# An antibody Fv against an actinomycete ATP synthase delta/epsilon domain

The starting antibody Fv lies across the strands of its target, an ATP synthase F1 complex delta/epsilon subunit N-terminal domain-containing protein from Actinomycetaceae. All structures here are modelled, and each effect is judged from the predicted interface, with nothing measured in a lab.

Target: MSKRLSIEVVNRTSTLWEGEADYVSIPALDGRLGVLPGRQPVLAVLNTGNVEVRGADPGGEVNISVSGGFASVDDDFVTVVVDEGTVI

Starting Fv: VH: QVHLVQSGSELKKPGASVKVSCKASGYTFTDLLMKWVRQAPGQGLEWMGWIDPETGETAYAQGFTGRFVFSLDTSVDTAFLEISSLKTEDTGIYYCATPDPSENPFLPYSTFLLDVWGRGTLVTVSS VL: QSVLTQPPSASGTPGQSVNISCSGSSSNKIQGFVYWYQQLPGTAPKLLIYRNSQRLSGVPDRFSGSKSDTSASLAISGLRSEDEADYYCATVDLKENTLLFGGGTKLTVL

This is the structural model for those sequences.
């Protein structure tokens, strides 16, 4: 139960993807940020690149191309807010 | 401190039009989408869609793409729902709703999180 | 097109626990996060639970949410008379990018 992430990838008007997952990799300005359950809180500014979701329910392996925005990780909840994004 | 104040009840005949207002306060009106939800008598909640006060863009759920129109007056931080050619099945309570940006700075970006609601406007359509 | 199915009613006595179920009808699977709303008589709905299990600030911990592949559940422990209300589940329809509500469950506290 606590071994899963809850992830929401949104822009201003839409949910691009949401679900549970084992892992997400986020293209942060300082380099890619890998998130597993239990990670300490972090707020990151996004670089252009792909948000990569592994073990996703739904989808299994999900990639979202993003440009601009930020990601918040807290208590295994990941919120990715993007200026532009497309599920690949 | 986010407040949504809706206009009073309306009694209309079939074929008329109605315009429901929702005045927002306690936040920057253009920061958040305004969402609309219907509740018919003795029935559950039904998502109608949203309007973006920043751009004027709208999205309507299936079943609301015809006679239902969302609009704005940003000079008074007010959203409107207009229903034309009213039918008796349009009878119901119409709510506006938005997230509360003061709860968590990231909660307002959850498009479908509705934690601040207007009290609702009852629209009764009867012959 | 998708429908979330809830029992139309539920009941319990003060101090008991009650579960209110919420399930998808077309595939029995719920893809997105589940939200729970409480509607006291004569009032607007109030959000209780978001993201399957997260309580909104000020919601007592005797309210809890859970989700499996096919259903979600709102559990209310230590039932009180003020819990008598309608309860709605909701989920995101990712295809339509809309919010889908369940039909509601009227909870009676006897």
């Amino acid at each position: 139960m606590s071994k899963r992430l809850s992830i929401e990838v949104v822009n201003r008007t839409s949910t691009l993807w949401e679900g549970e997952a084992d892992y997400v990799s986020i293209p942060a300005l300082d380099g890619r940020l890998g998130v597993l359950p239990g990670r300490q809180p972090v707020l990151a500014v996004l670089n252009t690149g792909n948000v990569e979701v592994r073990g996703a329910d739904p989808g299994g392996e999900v990639n979202i191309s993003v440009s601009g925005g930020f990601a918040s990780v807290d208590d295994d909840f990941v919120t990715v807010v993007v200026d532009e994004g497309t599920v690949i | 401190q986010v407040h949504l104040v809706q206009s009073g009840s309306e009694l209309k005949k079939p074929g008329a039009s109605v315009k429901v207002s929702c005045k927002a306060s306690g936040y920057t009106f253009t920061d958040l989408l305004m969402k609309w939800v219907r509740q018919a008598p003795g029935q559950g909640l039904e998502w109608m869609g949203w309007i973006d006060p920043e751009t004027g863009e709208t999205a309507y759920a299936q079943g609301f793409t015809g006679r239902f129109v969302f609009s704005l007056d940003t000079s008074v931080d007010t959203a409107f729902l207009e229903i034309s050619s009213l039918k008796t099945e349009d009878t119901g309570i119409y709510y506006c709703a938005t997230p509360d940006p003061s709860e968590n700075p990231f909660l307002p970006y959850s498009t479908f999180l509705l934690d601040v609601w207007g009290r609702g406007t009852l629209v009764t359509v009867s012959s | 097109q998708s429908v979330l199915t809830q029992p139309p009613s539920a009941s319990g006595t003060p101090g008991q626990s009650v579960n209110i179920s919420c399930s998808g009808s077309s595939s029995n699977k719920i893809q997105g996060f589940v939200y729970w709303y409480q509607q006291l008589p004569g009032t607007a709905p109030k959000l209780l639970i978001y993201r399957n299990s997260q309580r909104l600030s000020g919601v007592p911990d005797r309210f809890s949410g859970s989700k499996s592949d096919t259903s979600a559940s709102l559990a209310i422990s230590g039932l009180r008379s003020e819990d008598e209300a309608d309860y709605y589940c909701a989920t995101v329809d990712l295809k339509e990018n809309t919010l889908l509500f369940g039909g509601g469950t009227k909870l009676t506290v006897l």

Numbering runs sequentially along each chain. Antibody residues are marked heavy or light, and unmarked residues are the target's.

Heavy CDR-H1 and CDR-H2 cradle the R12–T13 loop, while CDR-H3 covers a largely hydrophobic patch around F70 and V81. The light chain meets the strands carrying E8, T15 and E18. This design is the current lead until a variant outscores it.

## The R12 loop and the strand face

The first variant is heavy D52->I + light Y35->N + light N97->S. Heavy D52 forms a salt bridge with R12, light Y35 grazes E18, and light N97 rests on S14 and hydrogen-bonds to the T15 backbone. It scores below the start. The isoleucine reaches T13 but cannot pair with arginine, both new light residues lose touch, and heavy D31 drops its backbone bond to R12. The lost polar contacts probably explain the decline.

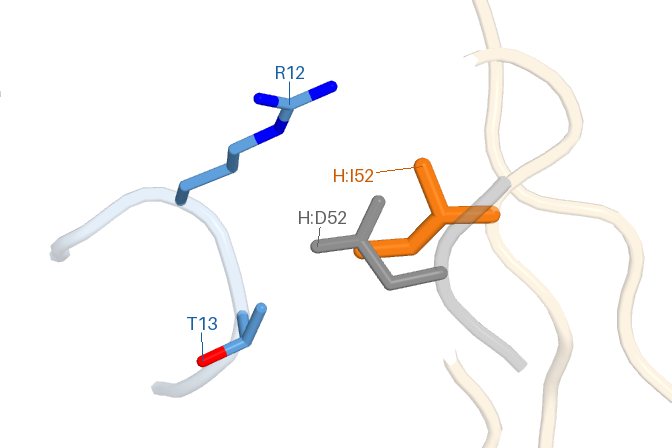
Heavy D52->I beside R12 and T13, with the old side chain gray, the new one orange and target residues blue. Throughout, dashed lines are the polar contacts of just the one model drawn; some don't hold up in repeat predictions, and the text doesn't count them.

In heavy L33->G + heavy F106->T + light F33->I, the original residues cover, respectively, T13; L43, F70, S72 and T79; and S6, I7, E18 and G19. The combination is predicted to diminish binding. Glycine makes no steady contact, threonine only brushes F70, and isoleucine moves toward E8 and F77, keeping the position's backbone bond to E18. Three smaller side chains likely bury less surface.

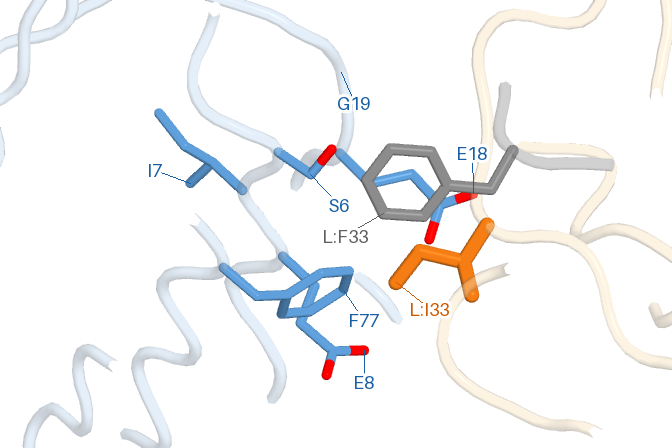
Light F33->I with S6, I7, E8, E18, G19 and F77.

Heavy E54->Q + light F33->E replaces a salt-bridge partner of R12 and that same light-chain ring. A weaker binder is expected. Glutamine still lies against R12, without the charge pairing, while the new glutamate sits near E8 and E18, where repulsion is plausible.

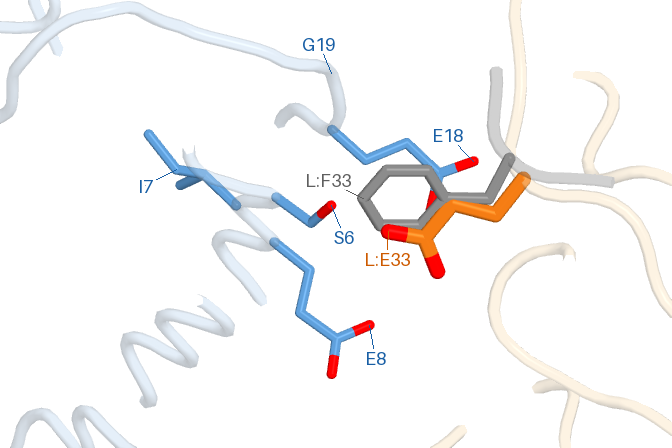
Light F33->E with S6, I7, E8, E18 and G19.

Heavy E54->I + heavy Y109->R + light F33->V alters both positions again, plus the tyrosine covering F70 and V81. This scores below the current lead, and the pose shifts. Isoleucine hardly reaches R12, arginine finds no steady partner, and valine retains only E18 and G19. Losing two aromatic surfaces may loosen the fit.

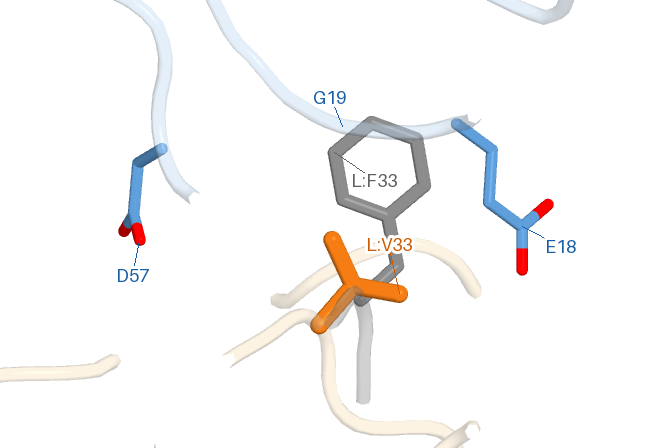
Light F33->V with E18, G19 and D57, the old binder laid onto the new pose.

## CDR-H3 and CDR-L3 around T15

Heavy F112->K + light L94->F changes two neighbours of T15: the heavy residue skims it, and the light one rests on it. The pair is predicted to boost binding and becomes the current lead. Lysine remains peripheral, but the new ring lies against W17 and E18, where its broad face may fit better than leucine. Light Y35 gains a hydrogen bond to E18 and light K67 a salt bridge to D57, although light F33 loses its backbone bond.

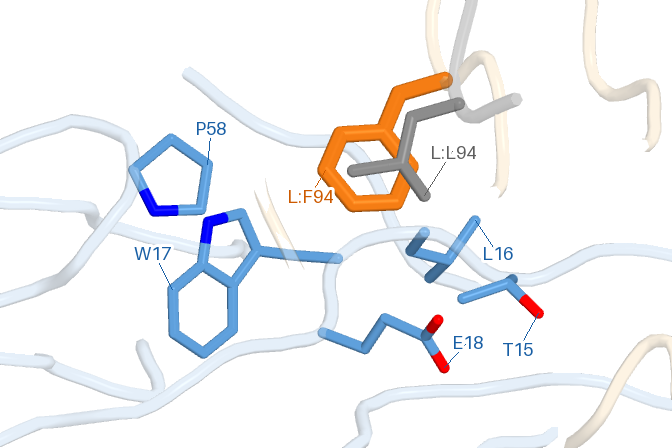
Light L94->F with T15, L16, W17, E18 and P58.

Next comes heavy S110->T + heavy K112->R + light Q31->Y. The serine hydrogen-bonds to E8, the lysine brushes T13 through T15, and the glutamine contacts P58. The variant scores below the lead. Threonine lacks the E8 bond, arginine has no steady contact, and tyrosine stays on P58. The weakened CDR-H3 contacts could be responsible.

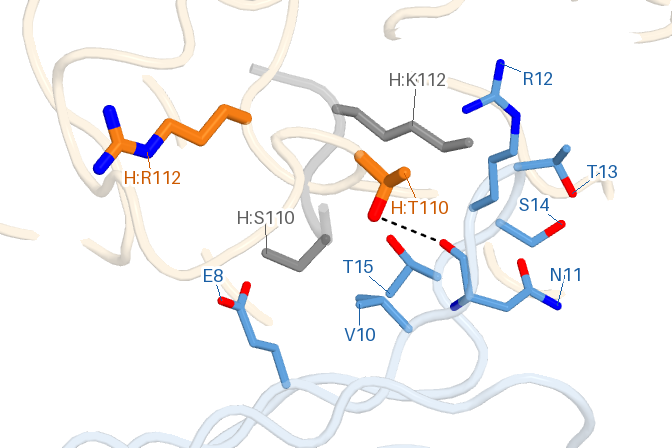
Heavy S110->T and heavy K112->R with E8 and the stretch from V10 to T15.

In heavy T111->D + light R51->W, the threonine is only just touching T15, while the arginine pairs with E8 and leans on F77. The result is expected to be a weaker binder. Aspartate meets S14, and tryptophan covers S6, E8 and F77 and hydrogen-bonds to E8. The salt bridges to E8 and D57 both disappear, suggesting that extra packing does not make up for charge pairing on this acidic surface.

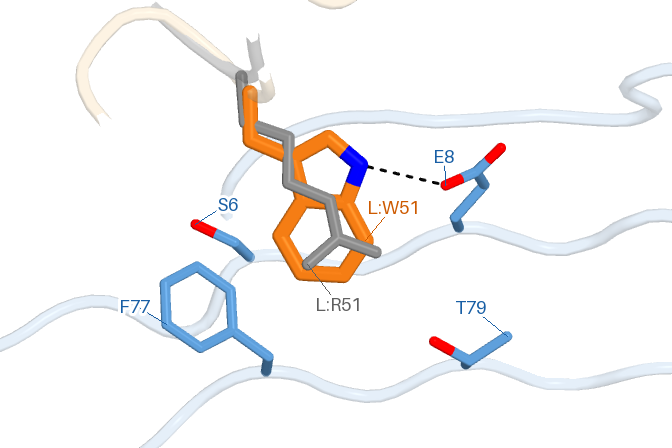
Light R51->W with S6, E8, F77 and T79.

Heavy F106->L + heavy T111->L + light F94->L puts leucines where the lead covers S72 and T79, grazes T15, and lies on W17 and E18. Binding is predicted to diminish. Heavy L106 meets F70 and heavy L111 contacts R12 through S14, but light L94 makes only glancing contacts and the D57 salt bridge goes. Leucine may be a poor substitute for either ring.

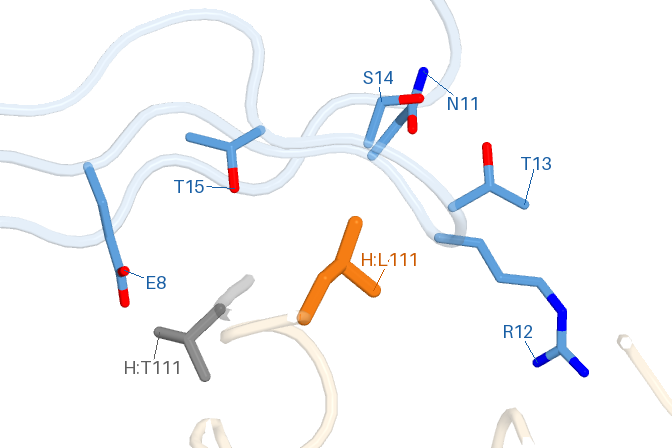
Heavy T111->L with E8 and the stretch from N11 to T15.

In light I30->G + light L56->P + light N97->Q, the isoleucine brushes D57, the leucine has no steady contact, and the asparagine hydrogen-bonds to S14. This variant scores above the lead and replaces it. The longer glutamine rests on S14 and bonds to the T15 backbone. Light F33 regains its E18 backbone bond and heavy Y109 reaches R12, while light Y35 loses its E18 bond. Glycine and proline make no steady contact but could reshape their loops, so the credit cannot be divided.

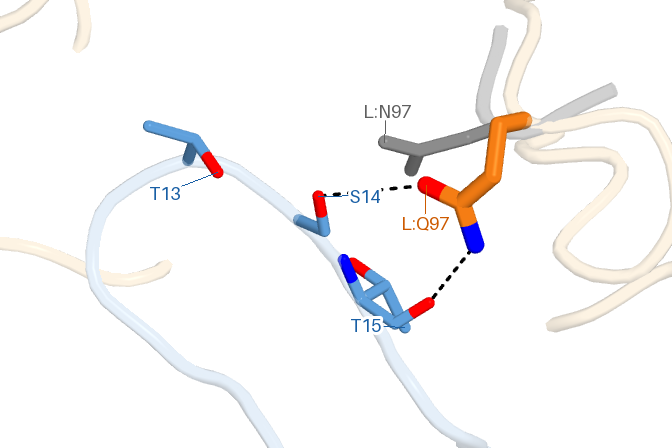
Light N97->Q with T13, S14 and T15.

Heavy S110->T is now tried alone, on a lead where the serine has no steady partner. It scores about level and is not kept. Threonine merely brushes E8, so its extra methyl seems to matter little.

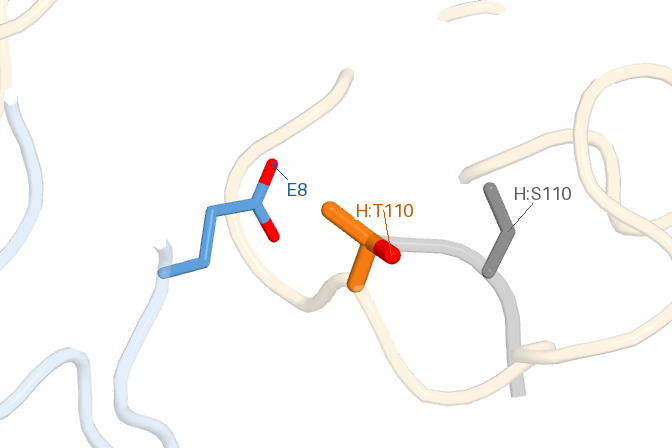
Heavy S110->T beside E8.

Heavy D31->Q + heavy E54->D + light V92->N changes a backbone bond partner of R12, a salt-bridge partner of R12, and a valine against T15. Predicted binding is essentially unchanged, so the lead stays. The backbone bond survives, as it needs no particular side chain. The shorter aspartate loses the bridge, while asparagine hydrogen-bonds to T15 and E18, perhaps in compensation.

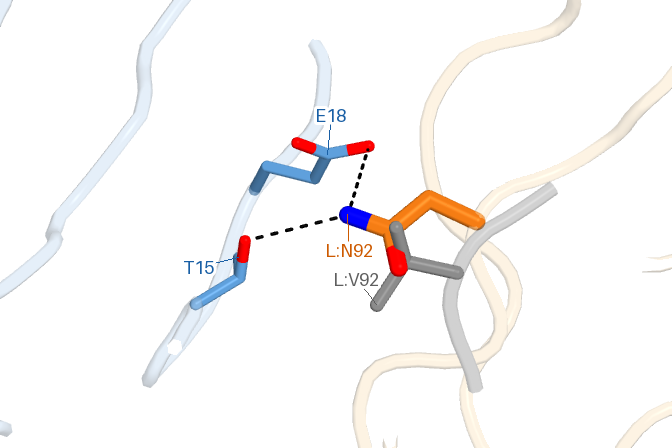
Light V92->N with T15 and E18.

With heavy T58->P + heavy T111->L + light Q97->N, the first threonine has no steady contact, the second grazes V10, and the glutamine holds S14 and the T15 backbone. The variant scores below the lead. Proline stays out of contact, leucine meets E8, V10 and T79, and asparagine bonds to S14 instead of T15. Losing the backbone bond may matter, as may a bulkier CDR-H3, since heavy Y109 leaves V81.

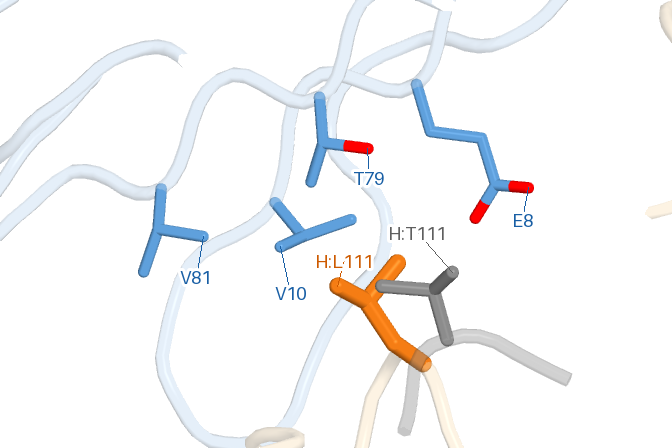
Heavy T111->L with E8, V10, T79 and V81.

## CDR-L1 and its surroundings

Heavy T111->D + light F33->W + light Y35->F replaces the threonine near V10, the ring spanning S6, I7, E18 and G19, and the tyrosine skimming E18. A far weaker binder is expected. The model cannot place it reliably, so there are no contacts to interpret. An oversized ring, a missing hydroxyl or an added acid could each contribute.

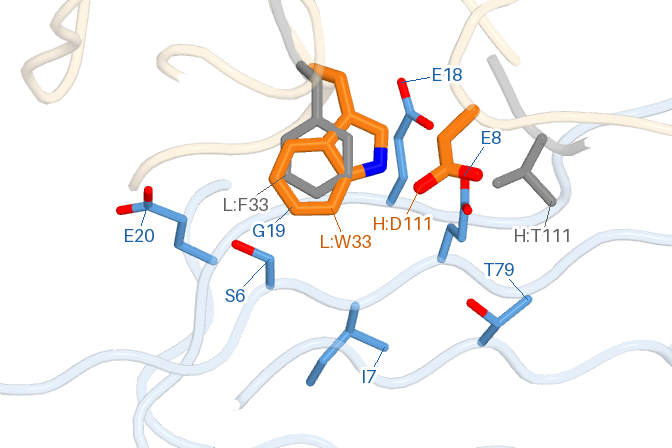
Light F33->W and heavy T111->D with S6 to E8, E18 to E20 and T79, the variant laid onto the earlier design's pose.

Heavy T30->V + light F33->M changes a residue whose backbone bonds to R12, along with the ring across the strands. It is predicted to diminish binding. Both positions keep their backbone bonds, but methionine covers only E18 and G19. A flexible chain apparently cannot span to S6 and I7 as phenylalanine does.

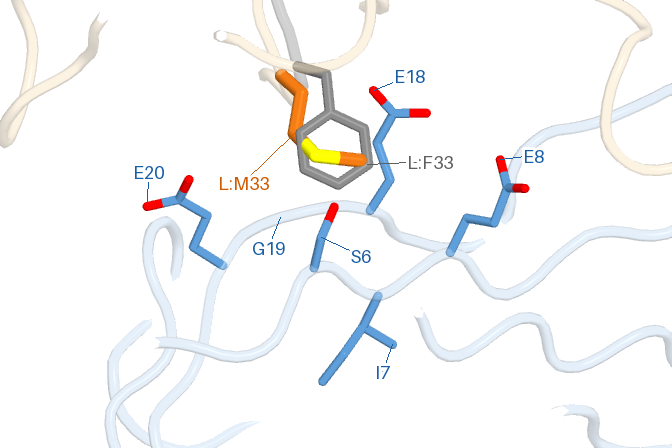
Light F33->M with S6 to E8 and E18 to E20.

Light Q31->Y, on its own, replaces a glutamine that just reaches P58. It scores above the current lead and is carried forward. Tyrosine also only skims P58, but light Y35 recovers its hydrogen bond to E18, hinting at an indirect effect through CDR-L1. The earlier loss with this replacement may therefore reflect its heavy-chain companions or the different background.

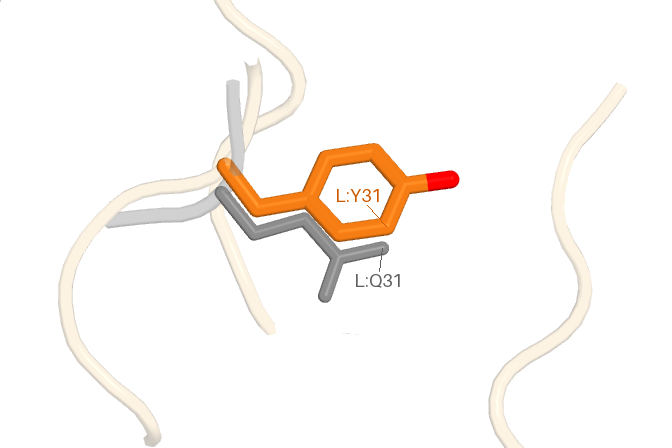
Light Q31->Y, with no target residue close enough to draw.

Light K29->T changes a lysine that grazes P58 and G59. The variant scores far below the lead. Threonine has no steady contact, and three interactions vanish elsewhere: light Y35 with E18, light N52 with E20, and light Q97 with S14. The lysine's own contacts do not explain so large a drop; it may support the loop's shape or complement the acidic surroundings.

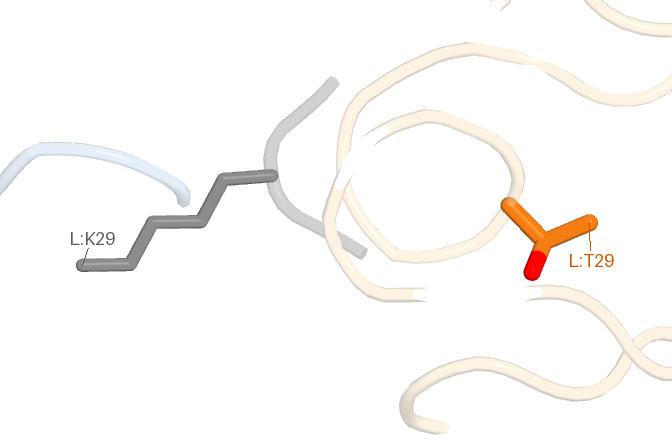
Light K29->T, the old binder laid onto the new pose, with no target residue close enough to draw.

## What this target wants

The best design carries heavy F112->K + light I30->G + light Q31->Y + light L56->P + light L94->F + light N97->Q. It has a confidently modelled interface and is expected to be a much stronger binder than the start.

Final Fv: VH: QVHLVQSGSELKKPGASVKVSCKASGYTFTDLLMKWVRQAPGQGLEWMGWIDPETGETAYAQGFTGRFVFSLDTSVDTAFLEISSLKTEDTGIYYCATPDPSENPFLPYSTKLLDVWGRGTLVTVSS VL: QSVLTQPPSASGTPGQSVNISCSGSSSNKGYGFVYWYQQLPGTAPKLLIYRNSQRPSGVPDRFSGSKSDTSASLAISGLRSEDEADYYCATVDFKEQTLLFGGGTKLTVL

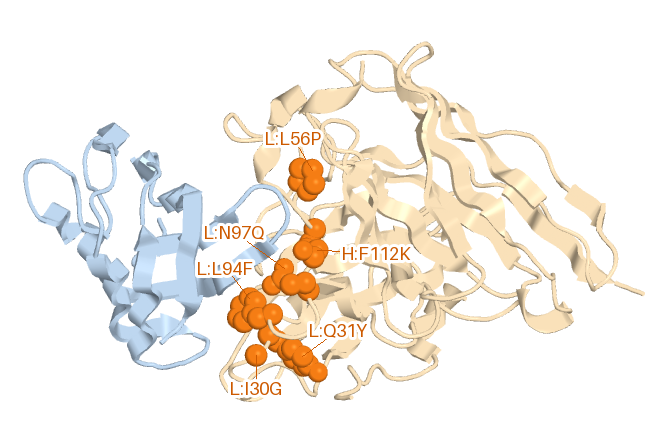
The final complex, with the target pale blue, the binder pale orange and side chains that differ from the start as orange spheres.

The predictions favor an acidic pocket for R12, formed by heavy D52 and E54 with backbone bonds from heavy T30 and D31, although the heavy E54 bridge appears negotiable. Heavy L33 and W50 supply nonpolar cover for T13. Aromatic rings suit the strand faces: light F33 across S6, I7, E18 and G19, light F94 on W17, and heavy F106 and Y109 over the F70–V81 patch. The target's acids are best met by positive charges, light R51 for E8 and light K67 for D57, and by hydrogen-bond donors, light Y35 for E18 and light N52 for E20. Light Q97 reaches the T15 backbone.

The predictions disfavor replacing light F33, adding acids near E8 and E18, and putting leucine or aspartate in place of heavy T111, though these were tested only in combinations. The clearest single-replacement evidence lies at the rim, where tyrosine is favored at light position 31 and lysine is strongly favored over threonine at light position 29, despite how little either touches the target.